Client: The target is a DUF3173 domain-containing protein from Bacillales, possibly one domain of a longer chain.
Target sequence: MRKITVEKTARILNDFNISFTEGAVKSLVQRQLLKTVPLEYEKRRNSKYNFAIPIKTLGDFLRDKGFTDDEIKNALPYGVEI
The binder is an antibody Fv, a heavy chain (HC) paired with a light chain (LC).
Starting binder: VH: EVQLQESGPSLVKPSQTLSLTCSVTGDSVARRDWSWIRKFPGNKLEYMGYITDEGDTHYHPSLKSRISITRDTSKNQHYLQLSSVTTEDTATYYCANRHGNYWGEGTLVTVSA VL: DIVLTQSPATLSVTPGDSVSLSCRASQSVSTLLHWYQQKSHESPRLLIKYAKHLQSGIPSRFSGSGSGTDFTLSINSVETEDFGMYFCQQTYQRTSTFGGGTKLEIK

Structure prediction before any mutation:
Amino acid sequence: MRKITVEKTARILNDFNISFTEGAVKSLVQRQLLKTVPLEYEKRRNSKYNFAIPIKTLGDFLRDKGFTDDEIKNALPYGVEI
Amino acid sequence: EVQLQESGPSLVKPSQTLSLTCSVTGDSVARRDWSWIRKFPGNKLEYMGYITDEGDTHYHPSLKSRISITRDTSKNQHYLQLSSVTTEDTATYYCANRHGNYWGEGTLVTVSA
Amino acid sequence: DIVLTQSPATLSVTPGDSVSLSCRASQSVSTLLHWYQQKSHESPRLLIKYAKHLQSGIPSRFSGSGSGTDFTLSINSVETEDFGMYFCQQTYQRTSTFGGGTKLEIK
């Protein structure tokens, strides 16, 4: 529920000039810089991956890059808490 | 590379509805928030509103009674409709993503009797 | 609406000059203030996001600073390609607003 697809994660990191592709997001996951959770097959309508990134994990990653909570919330989908 | 292109009529008569299309290539319309912005004569920019990747809309209060932003994910397009136009709606209309790093070329719409 | 007041309205300079453009908000917008350039017959181009973060492909002579209500775009050693309009935008509100712009022109 409080998780975001790989595709949306890539878009958000692109907006912050951190990463520009889904492949780069997968590399961050492989390097254990982004934790993941399962994404069930029935809920993969808008994603081609069987995993997603928890919003808290993405928030922590962006804070470590020096972004404020206001900036992170501004980039996230409307209504999502960090 | 994400690219945006506006299309629609360049001349609209007062009281009619202005309808514009933004065609998106290089990304899916369903994965971003999309905005419409207009530039009046005299270089004043007005943020008109946006549609979210989940389909929710948010409009400038002064336009809320006249504006509609919609999308068609199968055509990879999003749309602006502005009803009951007057000559004060003459402007160059841009589509953009909400973050602001991708913009269309803009299309001049003149409202004239 | 949050009003953004840009000053000066017009700035006349010679290439090589260093300049600062001001944007003041009628209330705090935190760091949610962004800068665009628009040259004649072109679409706006995002220069700086979140007050200070230079966008990919934008020359390092551009920089931004500020938070709250007072923001500055600086151009170190203006080049001929830099002449045009500069706009600030706040996204603190869901339906954002733009400043009135500063025209950077050749002296």
């Amino acid at each position: 529920m409080r998780k975001i697809t790989v595709e949306k994660t890539a878009r958000i990191l692109n907006d912050f000039n951190i990463s520009f592709t889904e492949g780069a997001v997968k590399s961050l996951v492989q390097r254990q810089l982004l934790k993941t959770v399962p994404l069930e097959y029935e809920k993969r309508r808008n994603s081609k991956y069987n995993f997603a990134i928890p919003i808290k994990t993405l928030g922590d990653f962006l804070r470590d890059k020096g972004f404020t909570d206001d900036e992170i919330k501004n980039a996230l989908p409307y209504g999502v808490e960090i | 590379e994400v690219q945006l292109q506006e299309s629609g009529p360049s001349l609209v008569k007062p009281s009619q509805t202005l309808s514009l299309t933004c065609s998106v290539t290089g990304d899916s319309v369903a994965r971003r928030d999309w905005s419409w912005i207009r530039k009046f004569p005299g270089n004043k920019l007005e943020y008109m509103g946006y549609i979210t990747d989940e389909g929710d809309t948010h409009y400038h209060p002064s336009l809320k009674s006249r504006i509609s932003i919609t999308r068609d994910t199968s055509k990879n397009q999003h749309y602006l409709q502005l009803s009951s136009v007057t000559t004060e709606d003459t402007a160059t209309y841009y589509c953009a993503n909400r973050h602001g790093n991708y913009w269309g070329e803009g299309t001049l719409v003149t409202v004239s009797a | 609406d949050i009003v953004l007041t840009q000053s000066p309205a017009t700035l006349s300079v010679t290439p090589g000059d260093s300049v600062s453009l001001s944007c003041r908000a009628s209330q705090s917008v935190s760091t949610l203030l962004h800068w665009y350039q628009q040259k004649s017959h072109e679409s706006p181009r995002l220069l700086i996001k979140y007050a200070k973060h230079l966008q990919s492909g934008i020359p390092s002579r551009f920089s931004g600073s500020g938070s709250g209500t007072d923001f500055t775009l600086s151009i170190n050693s203006v080049e001929t390609e830099d002449f045009g309009m500069y706009f600030c935008q706040q996204t603190y509100q869901r339906t954002s607003t733009f400043g009135g712009g500063t025209k950077l022109e050749i002296k």
Where does it sit?

Consultant: On two helices and the loops beside them. HC faces a strongly charged helix carrying target Glu7, Lys8, Arg11 and Asp15. LC faces target Asp70, Glu71 and Asn74, with target Phe16 and Tyr78 nearby. Residues are numbered straight along each chain, not by an antibody scheme. Structures and effects on binding alike are computed here; none comes from an experiment. The reference is the best design so far, and each candidate is compared with it.

Client: The first candidate is HC His99Asn, in the third heavy loop. His99 packs against target Asp15 and its side chain hydrogen-bonds to that residue's backbone. Does the binder attach better than before?

Consultant: Yes, it is predicted to attach better, and Asn99 enters the reference. Asn99 keeps both contacts with target Asp15, so the listed contacts don't explain the gain.

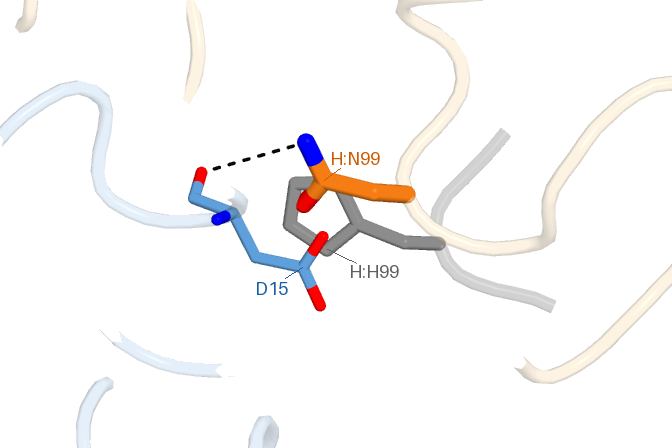
HC His99Asn beside target Asp15, with the old side chain in gray, the new one in orange and the target in blue. The close-ups each come from a single predicted structure, whose polar contacts are dashed; a bond that most other predictions lack is treated as absent in the text.

Client: Next, four edits together: HC Arg31Tyr, HC Asp53Tyr, LC Thr31His and LC His53Asn. Arg31 packs on target Glu7 and pairs with target Glu22; Asp53 forms salt bridges with target Lys8 and Arg11; Thr31 hydrogen-bonds to target Glu71; His53 packs on target Phe67. Is this variant a stronger binder than the reference?

Consultant: No, it is modelled as much weaker, and the reference stands. The model can't place the new side chains reliably. One plausible factor is that two charged residues facing a charged helix become neutral, but four edits at once leave the blame unassigned.

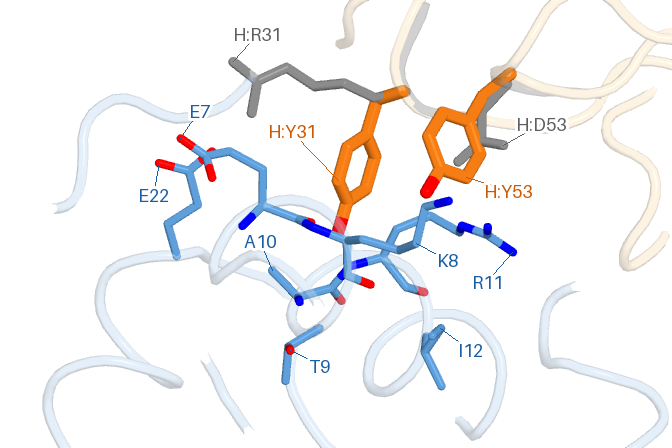
HC Arg31Tyr and Asp53Tyr laid onto the earlier design's pose, near target Glu7, Lys8, Arg11 and Glu22.

Client: Another foursome: HC Arg32Leu, HC Asp53Phe, LC Leu32Ile and LC Ser56Leu. Arg32 packs on target Arg11, hydrogen-bonds to target Asn14 and pairs with target Asp15. Asp53 bridges to target Lys8 and Arg11, Leu32 packs on target Glu71 and Asn74, and Ser56 only grazes target Asn17. Do these edits leave binding intact?

Consultant: No, they are predicted to impair it, so none is kept. Leu32 on HC has only faint contact with target Arg11 and Asn14. Phe53 packs on target Lys8 and Arg11 but can't form salt bridges. Ile32 on LC keeps its predecessor's contacts, and Leu56 finds no stable one. Losing charge partners on HC is the likelier cause, though the edits aren't separated.

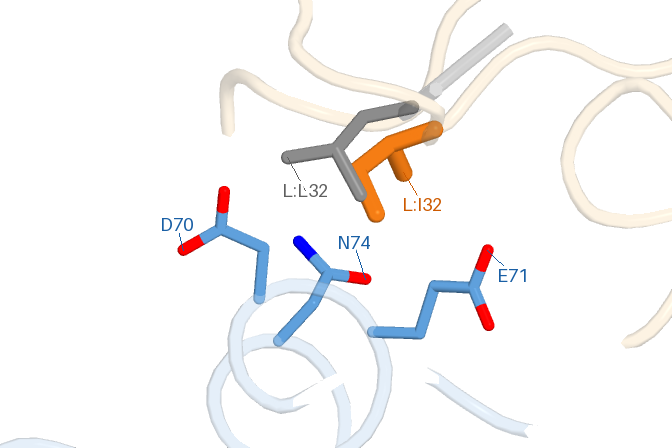
LC Leu32Ile near target Asp70, Glu71 and Asn74.

Client: Now HC Arg31His alone. Arg31 still packs on target Glu7 and pairs with target Glu22. Does the binder attach better with histidine there?

Consultant: Yes, better attachment is predicted, and His31 joins the reference. It packs on target Glu7, Arg11 and Asn46, while HC Asp27 gains a salt bridge with target Arg11. Histidine usually carries less positive charge than arginine, which may suit a spot close to target Arg11.

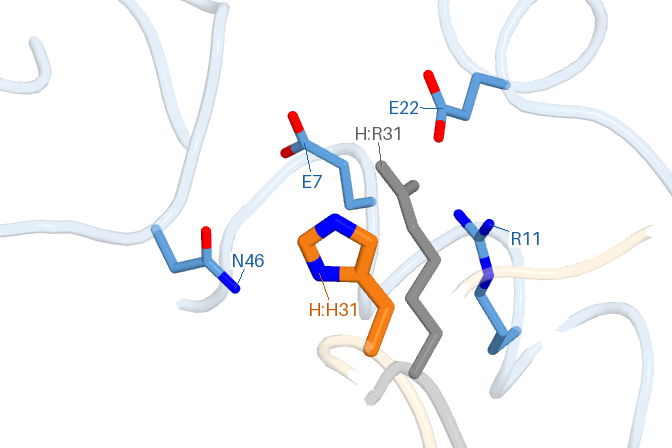
HC Arg31His among target Glu7, Arg11, Glu22 and Asn46.

Client: LC Ser56Leu returns, this time alone. Ser56 has only a faint contact with target Asn17. Is the variant a stronger binder than the reference?

Consultant: No, the two are predicted to be about equivalent, and Ser56 stays. Leu56 packs on target Phe20, a greasy contact that seems to add little at this edge.

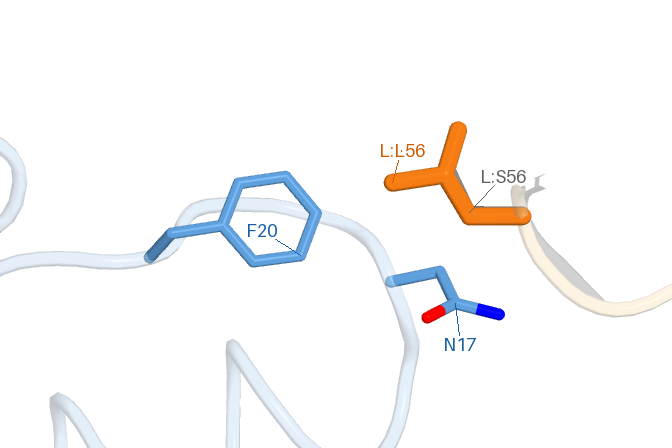
LC Ser56Leu near target Asn17 and Phe20.

Client: HC Thr52Ser trims a side chain in the second heavy loop that has no steady contact with the target. Does it leave binding intact?

Consultant: Yes, expected binding is essentially untouched, and the reference keeps Thr52. Ser52 doesn't reach the target either, which fits the small effect. A few contacts shift elsewhere, including the loss of HC Asn99's hydrogen bond to the backbone of target Asp15.

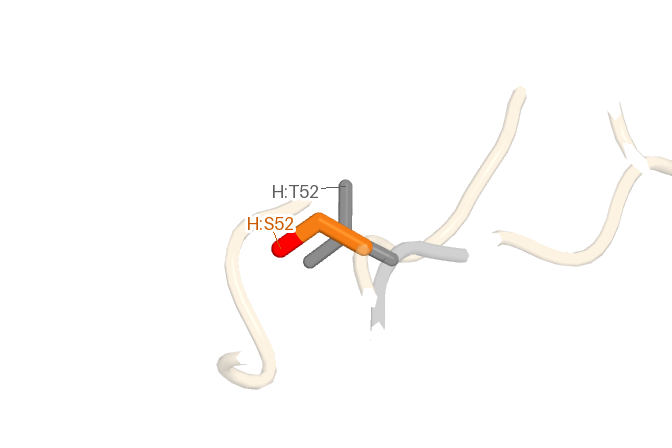
HC Thr52Ser, with no target residue close enough to be drawn.

Client: The next candidate combines HC Thr52Ser, LC Tyr50Asn, LC Ser56Leu and LC Ser96Pro. Tyr50 packs on target Phe16, Phe67, Glu71 and Asn74 and hydrogen-bonds to the last two. Thr52 and Ser96 have no steady contact, and Ser56 only a faint one. Does the binder attach better than before?

Consultant: Yes, it is predicted to attach better, and all four edits enter the reference. Asn50 touches only target Glu71, so the gain comes despite fewer contacts there, and the contacts don't explain it. Thr52Ser and Ser56Leu each did almost nothing alone against this same reference. That points to Tyr50Asn, Ser96Pro or some combination, without settling which.

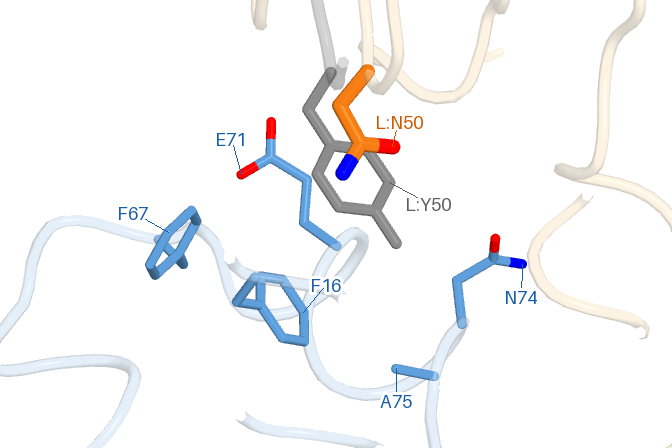
LC Tyr50Asn near target Phe16, Phe67, Glu71, Asn74 and Ala75.

Client: HC Asp27Val replaces the aspartate that forms a salt bridge with target Arg11. Is this a stronger binder than the reference?

Consultant: No, a much weaker one is predicted, and Asp27 stays. Val27 has no steady contact, and HC His31 loses its packing on target Glu7 and Arg11. HC Asp53 picks up a bridge to target Arg11, evidently not enough to compensate. Valine has no charge to offer target Arg11, which probably accounts for much of the loss.

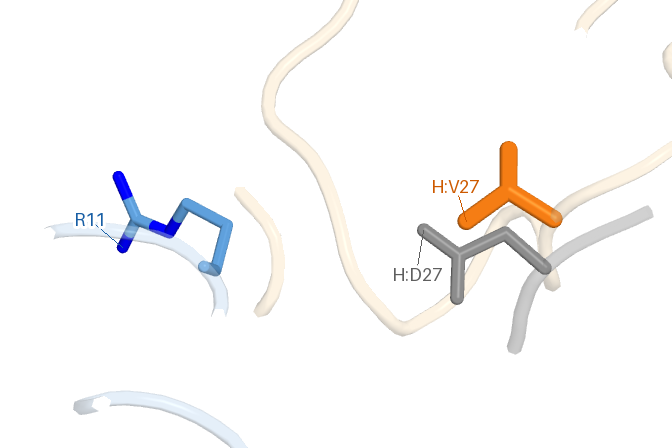
HC Asp27Val near target Arg11.

Client: HC Gly55Asp adds a negative charge in the second heavy loop, where Gly55 has no steady contact. Does it leave binding intact?

Consultant: Yes, binding is predicted to be about the same, and Gly55 is retained. Asp55 makes no steady contact either, so its charge probably sits too far from the target to matter.

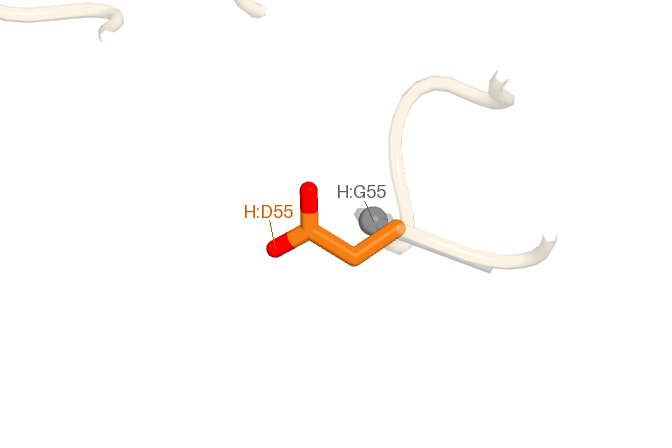
HC Gly55Asp, with no target residue close enough to be drawn.

Client: HC Asp53Glu keeps the charge but lengthens the side chain. Asp53 packs on target Lys8 and forms a salt bridge with it. Does the binder attach better?

Consultant: No, it is predicted to attach far less well, and Asp53 stays. Glu53 bridges both target Lys8 and Arg11, yet HC Asp27 loses its bridge to Arg11 and HC His31 its packing on target Glu7. The longer side chain may disturb its neighbors more than its extra bridge repays.

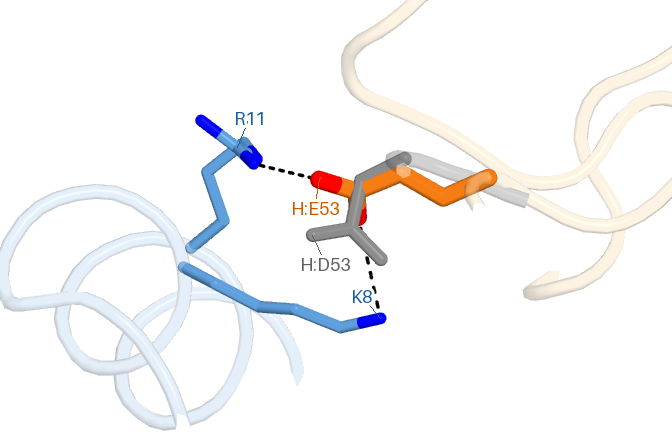
HC Asp53Glu near target Lys8 and Arg11.

Client: Four more together: HC Arg32Asp, HC Asp53Thr, LC Leu32Phe and LC Arg94Thr. Arg32 packs on target Arg11, despite the like charge, and pairs with target Asp15. Asp53 holds target Lys8; Leu32 packs on target Asp70, Glu71 and Asn74; Arg94 packs on target Tyr78. Is this variant a stronger binder than the reference?

Consultant: No, it is modelled as much weaker and is dropped. The new side chains have no dependable placement. Asp32 would put a negative charge where Arg32 paired with target Asp15, a likely source of repulsion, but the share of each edit is unknown.

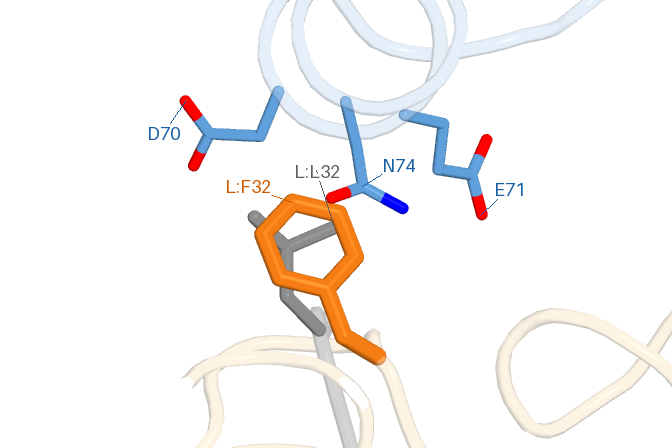
LC Leu32Phe near target Asp70, Glu71 and Asn74.

Client: Now HC Asp27Gln, HC Arg98Leu, HC Asn99Tyr and LC Arg94Tyr. Asp27 pairs with target Arg11, the Arg98 side chain hydrogen-bonds to the backbone of target Asn74 and Leu76, Asn99 packs on target Asp15, and Arg94 packs on target Tyr78. Do these edits leave binding intact?

Consultant: No, they are predicted to impair it severely, and the reference is unchanged. Again the interface can't be modelled with confidence. Gln27 gives up the charge facing target Arg11 and Leu98 can't hydrogen-bond through its side chain; either could contribute, but nothing here separates them.

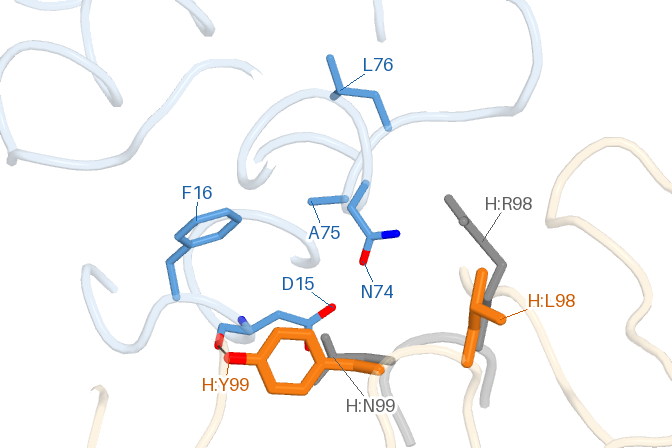
HC Asn99Tyr and Arg98Leu near target Asp15, Phe16, Asn74, Ala75 and Leu76.

Client: This candidate restores three starting residues, with HC His31Arg, HC Asn99His and LC Asn50Tyr, and adds LC Thr91Val. His31 packs on target Glu7, Arg11 and Asn46, Asn99 on target Asp15, and Asn50 on target Glu71. Thr91 hydrogen-bonds to target Asn74 through both backbone and side chain. Does the binder attach better?

Consultant: No, much poorer attachment is predicted, and nothing is carried forward. Arg31 regains target Glu22 but crowds the like charge of target Arg11. His99 shifts from target Asp15 to Ala75, Tyr50 recovers its broad contacts, and Val91 keeps only the backbone hydrogen bond. The like charges may hurt, though the four effects can't be told apart.

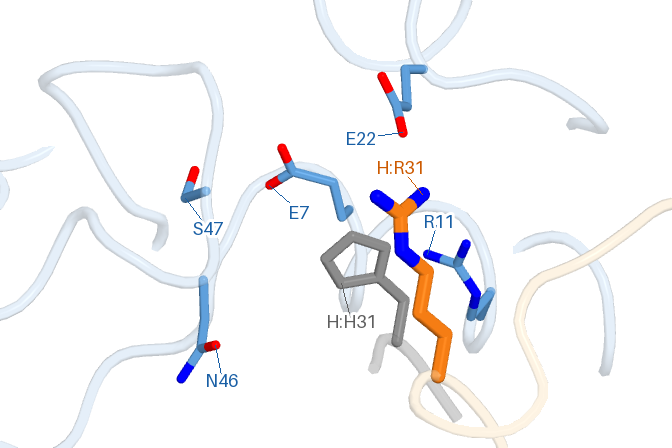
HC His31Arg among target Glu7, Arg11, Glu22, Asn46 and Ser47.

Client: HC Asn99His comes back alone, with Asn99 packing on target Asp15. Is it a stronger binder than the reference?

Consultant: No, it is predicted to be weaker, so Asn99 stays. His99 packs on target Asp15 and also Ala75, so contact count is no guide here. This agrees with the first candidate, where the opposite swap helped.

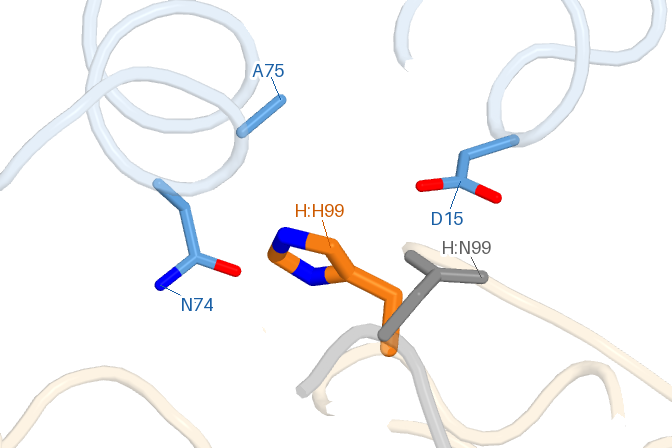
HC Asn99His near target Asp15, Asn74 and Ala75.

Client: And LC Thr31Lys, where Thr31 hydrogen-bonds to target Glu71? Does it leave binding intact?

Consultant: No, binding is predicted to suffer badly, and Thr31 stays. Lys31 has no reliable modelled position. Its charge should in principle attract target Glu71, so charge doesn't explain the loss; the longer side chain may simply fit poorly.

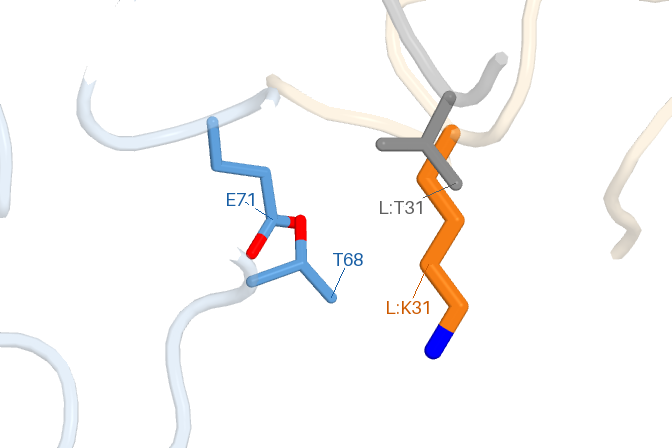
LC Thr31Lys near target Thr68 and Glu71.

Client: Which design is best overall, then?

Consultant: The one carrying HC Arg31His, Thr52Ser and His99Asn with LC Tyr50Asn, Ser56Leu and Ser96Pro. It is predicted to bind far better than the start.
Final binder: VH: EVQLQESGPSLVKPSQTLSLTCSVTGDSVAHRDWSWIRKFPGNKLEYMGYISDEGDTHYHPSLKSRISITRDTSKNQHYLQLSSVTTEDTATYYCANRNGNYWGEGTLVTVSA VL: DIVLTQSPATLSVTPGDSVSLSCRASQSVSTLLHWYQQKSHESPRLLIKNAKHLQLGIPSRFSGSGSGTDFTLSINSVETEDFGMYFCQQTYQRTPTFGGGTKLEIK

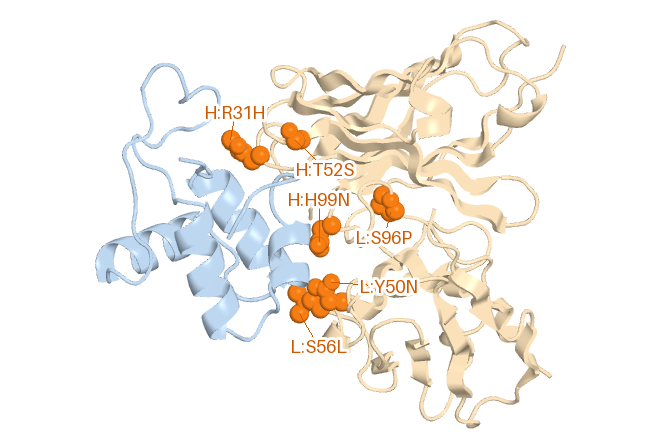
The whole final complex, target in pale blue and binder in pale orange, with the side chains that differ from the start as orange spheres.

Client: What does this target want from a binder?

Consultant: On HC, the predictions favor charges matched to the target's helix. Asp27 should stay acidic to face target Arg11, and Asp53 should stay aspartate for target Lys8, since even glutamate does badly. Arg32, between target Arg11 and Asp15, looks worth keeping, though it was only changed alongside other residues. At position 31, histidine is favored over arginine, and at 99, asparagine over histidine, a preference seen in both directions.

On LC, a small, polar Thr31 suits target Glu71, and lysine there is best avoided. Leu32, Thr91 and Arg94 supply packing and hydrogen bonds around target Glu71, Asn74 and Tyr78, but were tested only in groups, so the case for them is weaker. Asn50 and Pro96 arrived in a favorable group, and their separate worth is open. HC 52 and 55 and LC 56 tolerate the single edits tried, with little to gain.

Above all, avoid removing or reversing charge on the HC side, and don't assume that more contacts mean tighter predicted binding.